Antibody Fv variants against bacterial N-acetylglutamate synthase

The binder covers a patch of bacterial N-acetylglutamate synthase formed mostly by beta strands, with a small contribution from loops. The surface mixes acidic and basic side chains with histidines, a tyrosine and some aliphatic residues.

Target sequence: MVHYDGKQFVAKENSENGEVSSATVFQYKQEGRILTGTYSGGEILTGTLIGLVDDQGHLRFRYNHVNVDYEIRGGECYSIPEQLADGRIRLHEKWKWNDDSRSEGTSIVEEILR

Starting Fv: VH: QVQLQESGPGLVKPSETLSLTCTVSGFSDGTNHIHWVRQAPGKGLEWLGVIDDDGIAEYNTPFTSRLTISVDTSKNQFSLKLSSVTAADTAVYYCAREIRGALEHWGQGTLVTVSS VL: EIVLTQSPDFQSVTPKEKVTITCRASQSLSVFFHWYQQKPDQSPKLLIKHISLLVSGIPSRFSGSGSGTDFTLTINSLEAEDAATYYCQQSRDYPWTFGQGTKLEIK

The predicted pose of the binder on its target:
């Protein structure tokens, strides 16, 4: 079972309509089925997320952040974990903005070993 | 346990509008993303479109001018309307609930025949 | 639009044999790829989600593998009840698409 508490992630790929980049670092915490996290870097001044972890280690969460233009943006995301050969986790993500565009994208984030 | 049930007329005349309802019941752990899929007799599966609880829909390209998918969240009812039908629209119509990209729960399907 | 092409279209198989069904996508799918089983006069049933994750209640003789554009469904000792049509499906991009189906029959 994949467990996320205390893990850090960095973005490797993102759709062009997203704001997360390779400079963005995520800090995850998990208690039971509850996922929380913070993220910042690149175009993102500060961000938070809250969601759930299922029995397969899949994530479903909502996120909100303030970007460098001081806009508040948010959406929904789900993540499918892949365990890499070196033991790190890669998350395959499908996300959707909550704004009027309702635009969607995909991203890949990977665990950073401390 | 989540259950889906399609309902509507089984016979529709050419040029008229096919109208179906999908009722979602049972325990759910989140919002409903409901897809419509059809299958002509002896043929494969054809994705028609999807709608979420907020009423945001996406449609398969050939159907964008004829297809409307809608939701009444107070009743957990999802509707499909396909206008100007022909015999080519004869099919079993399914609704299905998505969880993270996979169609996890399917209705039993309802056959709609387009005939004079 | 992402096209999914299954192979073979039809296969007649002896019980206890290993069956392999392939699905090729016209674009890379990441993990947004799934397999369904449909028996005559029944609704489709999800077998495997996200390439290789076996759905609860599905027998362990079913497995999925692949990456990128090439995916495989394997039945490691065919049972008579596995006679059905199998569909692959991608959920990476709208419109969502299915493969054309693979019908398995028992010899």
């Amino acid at each position: 079972m994949v467990h996320y508490d205390g893990k850090q992630f960095v973005a490797k790929e993102n759709s062009e309509n997203g704001e997360v980049s390779s400079a963005t670092v995520f800090q995850y915490k998990q208690e039971g089925r509850i996922l929380t996290g913070t993220y910042s870097g690149g175009e993102i001044l500060t961000g938070t997320l809250i969601g759930l972890v299922d029995d397969q280690g899949h994530l479903r969460f909502r996120y909100n952040h303030v970007n460098v233009d001081y806009e508040i943006r948010g959406g929904e995301c789900y993540s499918i974990p892949e365990q890499l050969a070196d033991g790190r986790i890669r998350l395959h993500e499908k996300w959707k903005w909550n704004d009027d565009s309702r635009s969607e994208g995909t991203s890949i984030v990977e665990e950073i070993l401390r | 346990q989540v259950q889906l049930q399609e309902s509507g007329p089984g016979l529709v005349k050419p040029s008229e509008t096919l109208s179906l309802t999908c009722t979602v019941s049972g325990f759910s752990d989140g919002t409903n993303h409901i897809h419509w899929v059809r299958q002509a007799p002896g043929k494969g599966l054809e994705w028609l479109g999807v709608i979420d609880d907020d009423g945001i829909a996406e449609y398969n390209t050939p159907f964008t001018s004829r297809l409307t998918i809608s939701v009444d969240t107070s009743k957990n009812q999802f509707s499909l309307k396909l206008s100007s039908v022909t015999a080519a629209d004869t099919a079993v119509y399914y609704c299905a609930r998505e969880i993270r990209g996979a169609l996890e729960h399917w209705g039993q399907g309802t056959l709609v025949t387009v005939s004079s | 639009e992402i096209v999914l092409t299954q192979s073979p279209d039809f296969q007649s198989v002896t019980p206890k044999e290993k069956v392999t069904i392939t699905c090729r996508a016209s674009q890379s799918l990441s993990v947004f790829f799934h397999w369904y089983q449909q028996k005559p006069d029944q609704s489709p049933k999800l077998l495997i989600k996200h390439i290789s994750l076996l759905v609860s209640g599905i027998p362990s003789r079913f497995s999925g593998s692949g990456s990128g554009t090439d995916f495989t469904l394997t039945i490691n000792s065919l049972e008579a009840e596995d006679a059905a049509t199998y569909y692959c499906q991608q959920s990476r991009d709208y419109p969502w698409t299915f493969g054309q189906g693979t019908k398995l029959e028992i010899k």

Numbering is sequential along each chain and follows no antibody scheme. All structures and outcomes here are computed predictions, untested by experiment.

Round 1 makes the swap R100M in heavy-chain CDR-H3. The predicted grip on the target tightens greatly. The starting design cannot be placed on the target with confidence, whereas heavy-chain Met100 settles against target His58, Arg60 and Tyr78. A flexible, uncharged side chain can plausibly lie along these residues without the repulsion an arginine would meet from target Arg60. This variant becomes the running best.

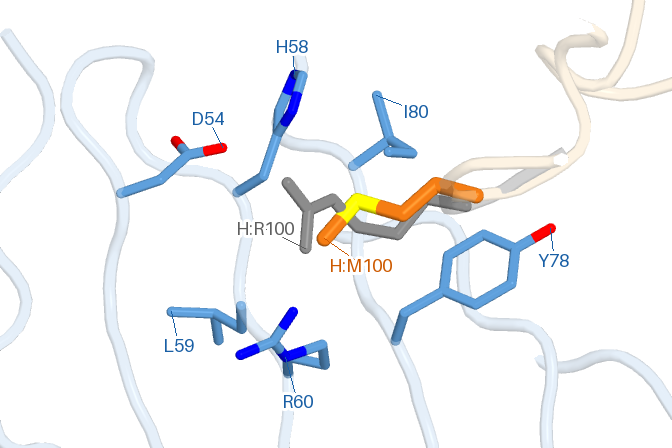
Heavy-chain R100M near target His58, Arg60 and Tyr78, with the old side chain gray, the new one orange and target residues blue. In every panel, a dashed line is a polar contact in that particular model; the text follows the consensus of the predictions, so the two can differ.

Round 2 tries L53Y in light-chain CDR-L2. Its modelled interface is likely about as good as that of the running best. The leucine rests against target Gln56. The tyrosine keeps that contact, adds target His58 and hydrogen bonds to the backbone of target Pro81. The extra contacts bring no clear gain, and the leucine stays.

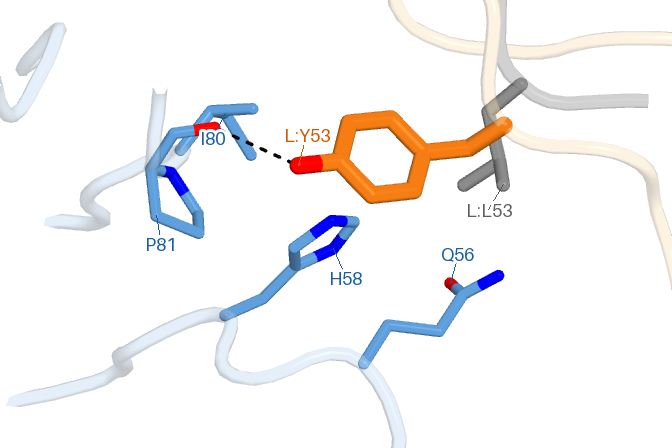
Light-chain L53Y with target Gln56, His58, Ile80 and Pro81.

Round 3 takes up heavy-chain M100W. Once it is in the sequence, affinity is predicted to be far lower. Methionine fits against target His58, Arg60 and Tyr78, but with tryptophan the Fv has no reliable placement. Hydrophobicity alone seems insufficient here, and the rigid double ring is probably too bulky. Methionine is kept.

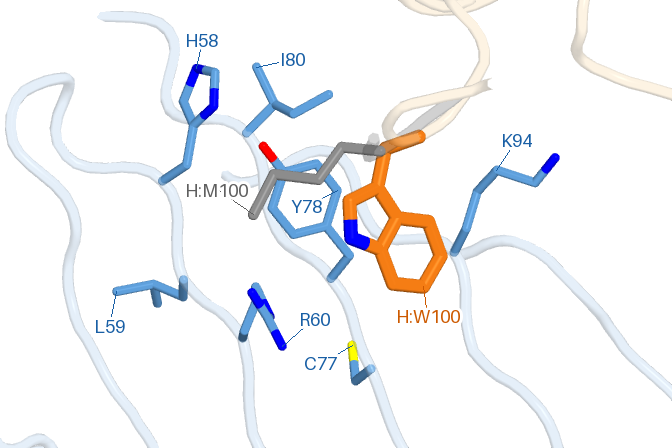
Heavy-chain M100W among target His58, Arg60, Tyr78 and Ile80.

Round 4 makes D52Q in heavy-chain CDR-H2. The computed grip neither tightens nor loosens appreciably. The aspartate's salt bridge with target Lys96 becomes a hydrogen bond from glutamine, suggesting that a neutral polar partner serves this lysine about as well. The running best is unchanged.

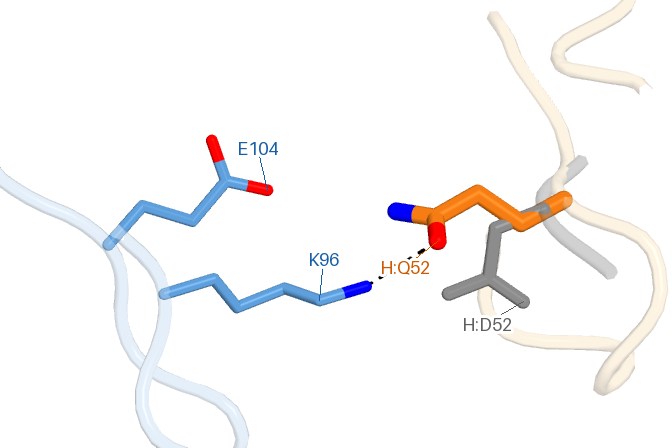
Heavy-chain D52Q beside target Lys96 and Glu104.

Round 5 puts G101R into heavy-chain CDR-H3. The predicted interface is far worse than that of the running best. Glycine only grazes target Tyr78, and with arginine no dependable binding arrangement emerges. There may be little room for a side chain, or the loop may need glycine's backbone freedom. Glycine stays.

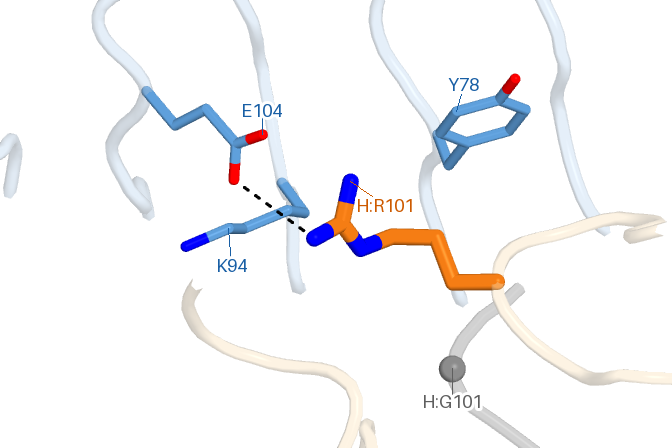
Heavy-chain G101R with target Tyr78, Lys94 and Glu104.

Round 6 tries Y94R in light-chain CDR-L3. With this swap in place, affinity is expected to be higher. The tyrosine lies against target Glu104, while the arginine forms a salt bridge with it. There are apparent costs: the arginine sits near the like charge of target Lys96, heavy-chain Glu58 now lies near target Glu104, and light-chain Ser91 loses its backbone hydrogen bond to target Lys94. The new charge pair seems to outweigh these, and Y94R joins the running best.

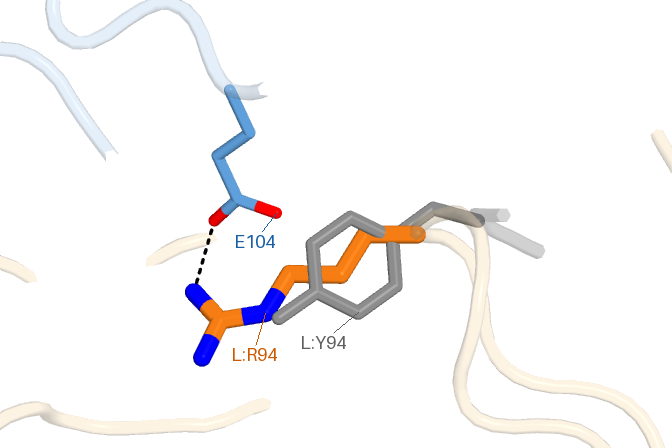
Light-chain Y94R next to target Glu104.

Round 7 repeats light-chain L53Y, now alongside Y94R. The modelled grip holds about steady. In this background the leucine only brushes target Gln56 and His58. Tyrosine presses against both, reaches target Ile80 and again hydrogen bonds to the backbone of target Pro81. Covering more surface here still seems to add little, and the swap is set aside.

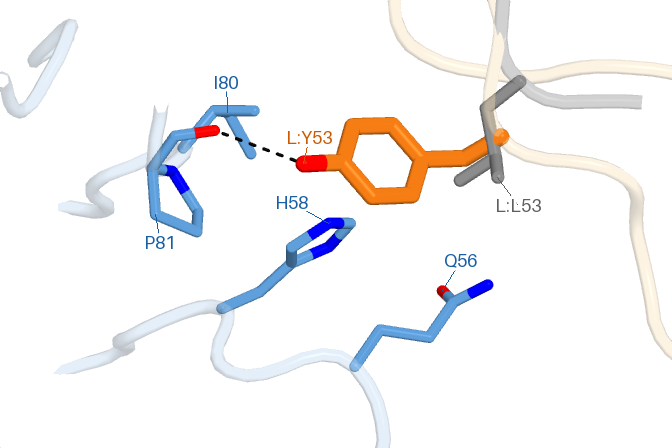
Light-chain L53Y near target Gln56, His58, Ile80 and Pro81.

Round 8 tests light-chain L53M. Its computed interface is likely on a par with that of the running best. Methionine turns leucine's glancing contact with target Gln56 and His58 into fuller packing, but these polar residues may offer little reward for a nonpolar neighbour. The swap is not kept.

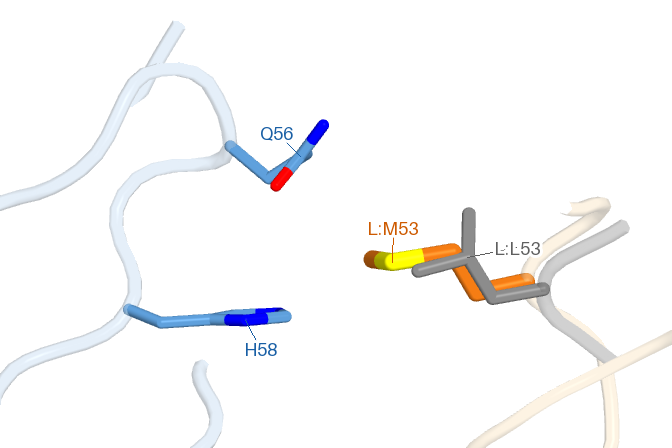
Light-chain L53M beside target Gln56 and His58.

Round 9 tests light-chain L53E. Once glutamate is in the sequence, predicted affinity is higher. Where leucine hardly meets target Gln56 and His58, the carboxylate hydrogen bonds to that histidine. Set beside tyrosine and methionine, this suggests that a polar partner for target His58 matters more than added packing. L53E is carried forward.

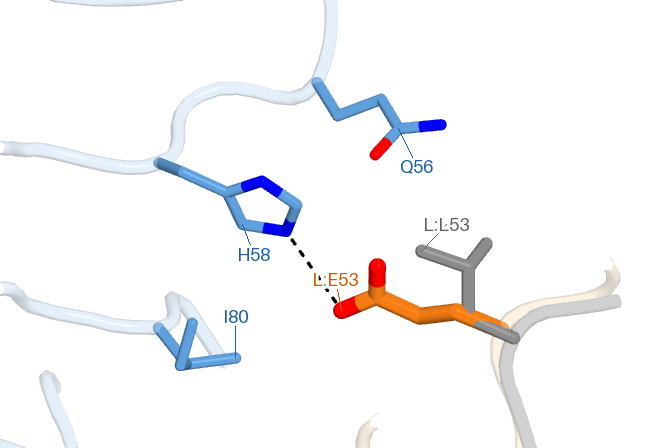
Light-chain L53E with target Gln56, His58 and Ile80.

Round 10 makes R92L in light-chain CDR-L3. The predicted grip is essentially the same. Both residues hydrogen bond to target Lys94 through their backbone, which may be why the side chain matters little. Elsewhere, light-chain Ser91 regains its backbone bond to target Lys94, and light-chain Phe32 loses its packing against target Glu93. Arginine stays.

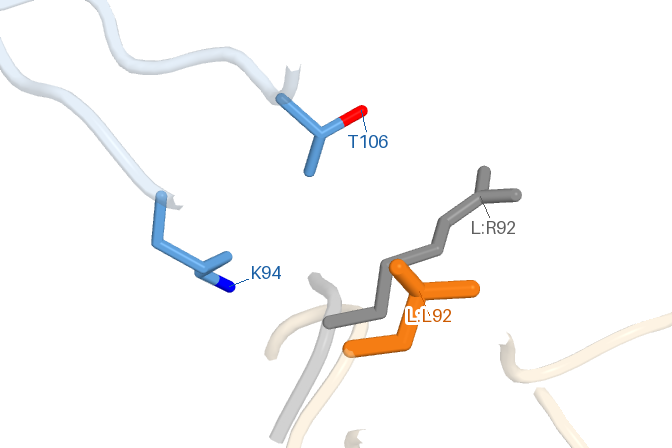
Light-chain R92L near target Lys94 and Thr106.

Round 11 tries L54S in light-chain CDR-L2. The modelled interface likely matches that of the running best. Leucine has no lasting target contact and serine just skims target Gln56, as befits a peripheral position. Light-chain Ser91 recovers its backbone bond to target Lys94, while heavy-chain Asp52 comes near the like charge of target Glu104. The running best stands.

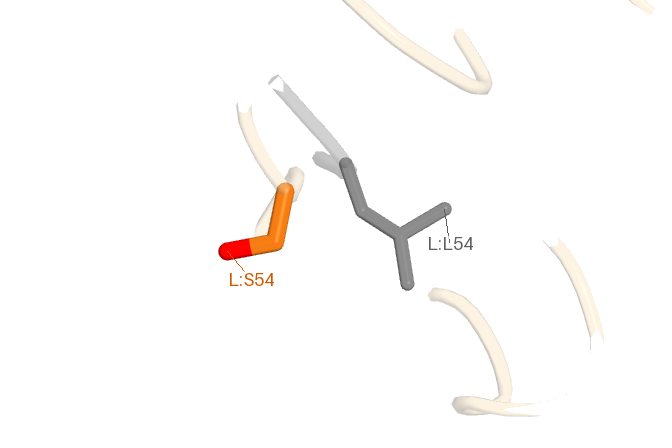
Light-chain L54S, with no target residue close enough to be drawn.

Round 12 makes heavy-chain M100R, restoring the starting residue. With arginine back, affinity is predicted to be far lower. It forms a salt bridge with target Asp54, hydrogen bonds to target His58 and lies against that histidine and target Tyr78. However, methionine's packing against target Arg60 gives way to two positive charges close together. That repulsion, perhaps with the cost of partly burying a charge, appears to outweigh the new bonds. Methionine is kept.

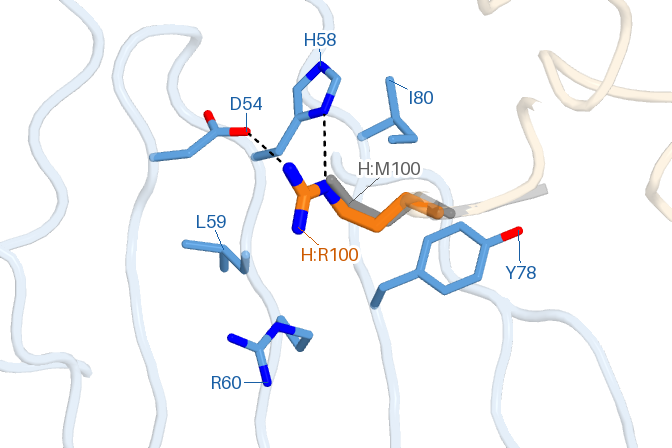
Heavy-chain M100R among target Asp54, His58, Arg60 and Tyr78.

Round 13 tests heavy-chain G101N. The computed grip loosens greatly. In place of glycine's faint touch on target Tyr78, asparagine leans on target Lys94 and hydrogen bonds to it, and light-chain Ser91 regains its backbone bond to the same lysine. Yet heavy-chain Met100 loses its packing with target Arg60, as does light-chain Phe32 with target Tyr78 and Thr106. Together with the arginine result, this suggests that a side chain here disturbs the surrounding fit. Glycine stays.

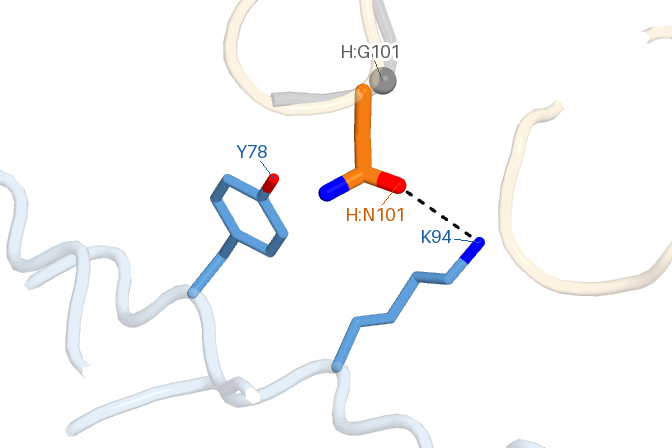
Heavy-chain G101N beside target Tyr78 and Lys94.

Round 14 makes light-chain E53A. Its predicted interface is worse than that of the running best. The hydrogen bond to target His58 disappears, and alanine keeps no stable contact with the target. This supports the reading that glutamate contributes an interaction of its own, beyond simply replacing leucine. Glutamate is retained.

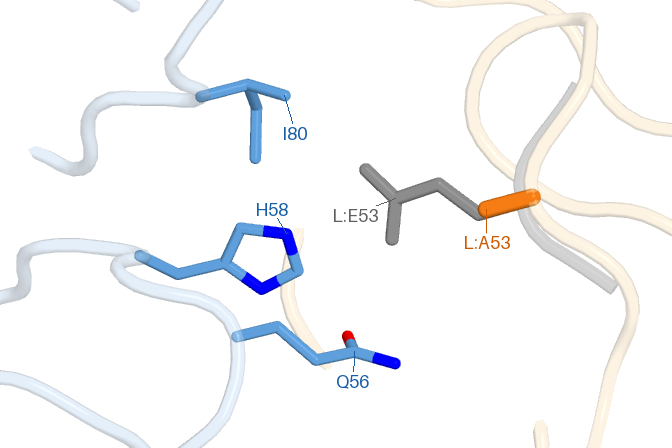
Light-chain E53A with target Gln56, His58 and Ile80.

Round 15 tries T31Q in heavy-chain CDR-H1. Once it is in place, affinity is expected to be about unchanged. Threonine scarcely reaches target Arg60, whereas glutamine hydrogen bonds to it, and heavy-chain Asp53 no longer sits near the like charge of target Glu76. Both changes look helpful, so the contacts do not explain the flat result. Threonine stays.

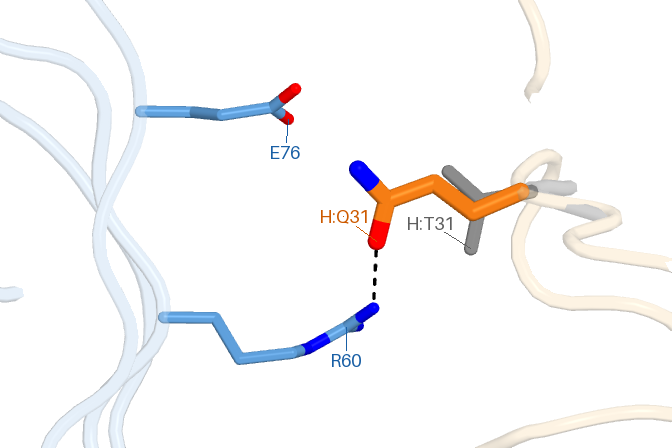
Heavy-chain T31Q near target Arg60 and Glu76.

Round 16 puts I56Q into heavy-chain CDR-H2. The modelled grip is neither noticeably tighter nor looser. Isoleucine grazes target Arg102, while glutamine rests against it and forms a hydrogen bond. Heavy-chain Asp52 also comes near target Glu104, and that pairing of negative charges may offset any benefit. The swap is left out.

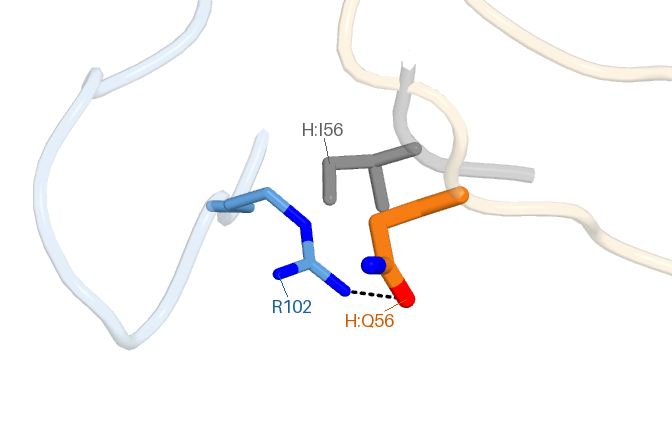
Heavy-chain I56Q next to target Arg102.

Round 17 tests F32R in light-chain CDR-L1. The computed interface is far worse than that of the running best. The phenylalanine nestles among target Tyr78, His92, Glu93, Lys94 and Thr106, and with arginine the Fv can no longer be positioned with confidence. The ring probably acts as an anchor that a flexible, charged side chain cannot replace, particularly beside a lysine. Phenylalanine is kept.

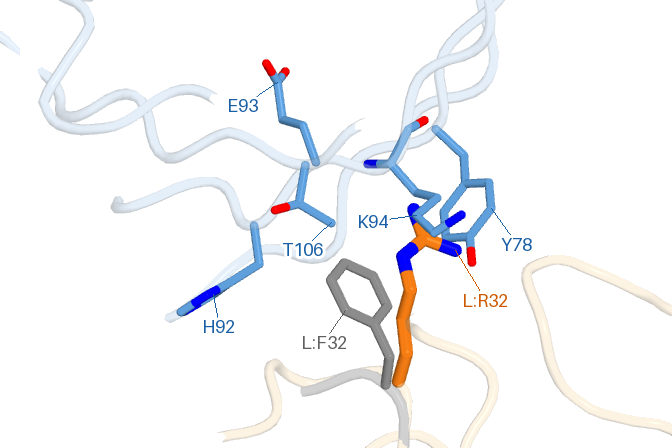
Light-chain F32R laid onto the earlier design's pose, with target Tyr78, His92, Glu93, Lys94 and Thr106.

Round 18 makes H50W in light-chain CDR-L2. With tryptophan in the sequence, predicted affinity is about the same. Histidine sits against target Ile80, and tryptophan keeps that contact while extending to target His58. The position seems to accommodate a larger ring without profiting from it, and histidine stays.

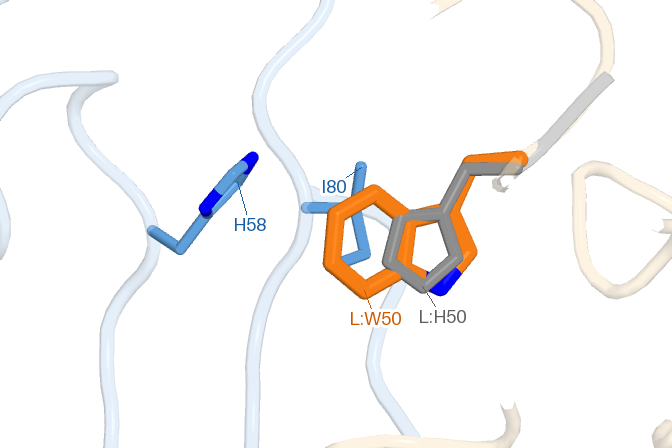
Light-chain H50W beside target His58 and Ile80.

The best design overall is the one from round 9, carrying heavy-chain R100M with light-chain Y94R and L53E. It is predicted to bind far better than the start, and its interface is modelled with confidence.

Final Fv: VH: QVQLQESGPGLVKPSETLSLTCTVSGFSDGTNHIHWVRQAPGKGLEWLGVIDDDGIAEYNTPFTSRLTISVDTSKNQFSLKLSSVTAADTAVYYCAREIMGALEHWGQGTLVTVSS VL: EIVLTQSPDFQSVTPKEKVTITCRASQSLSVFFHWYQQKPDQSPKLLIKHISELVSGIPSRFSGSGSGTDFTLTINSLEAEDAATYYCQQSRDRPWTFGQGTKLEIK

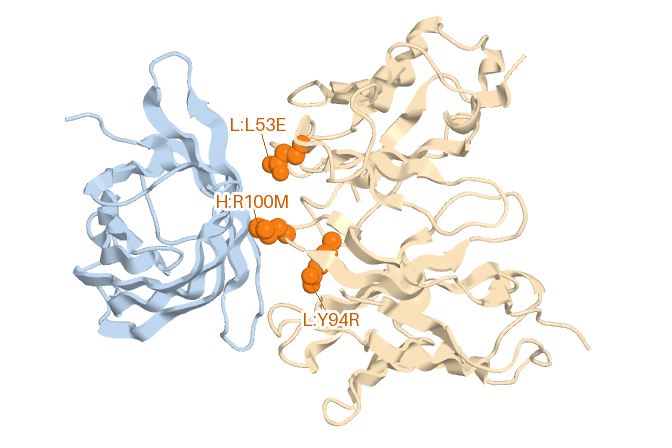
The whole final complex, with the target pale blue, the binder pale orange and the side chains that differ from the start as orange spheres.

Against this target, the predictions favor uncharged packing around target Tyr78. Heavy-chain position 100 does best with methionine, slim and flexible against target His58, Arg60 and Tyr78, and fares far worse with arginine or tryptophan. Heavy-chain position 101 is best left as glycine. Light-chain position 32 favors its phenylalanine ring, spanning target Tyr78, His92, Glu93, Lys94 and Thr106, over arginine. Light-chain Val31 and His50 extend the packing to target Ile80.

Around that core, the predictions favor matched polar partners: arginine at light-chain 94 for target Glu104, and glutamate at light-chain 53 for target His58. Heavy-chain 52 can meet target Lys96 with either aspartate or glutamine. Heavy-chain Asp29 and Asp54 form salt bridges with target Arg60 and Arg102 respectively, and light-chain Ser30 hydrogen bonds to target His92, though no swap tests their worth. Added bulk at light-chain 50 or 53 and new hydrogen bonds from heavy-chain 31 or 56 bring no clear computed gain. Above all, the predictions favor avoiding positive charge or a bulky ring at heavy-chain 100, and any new contact that comes at the expense of the central packing.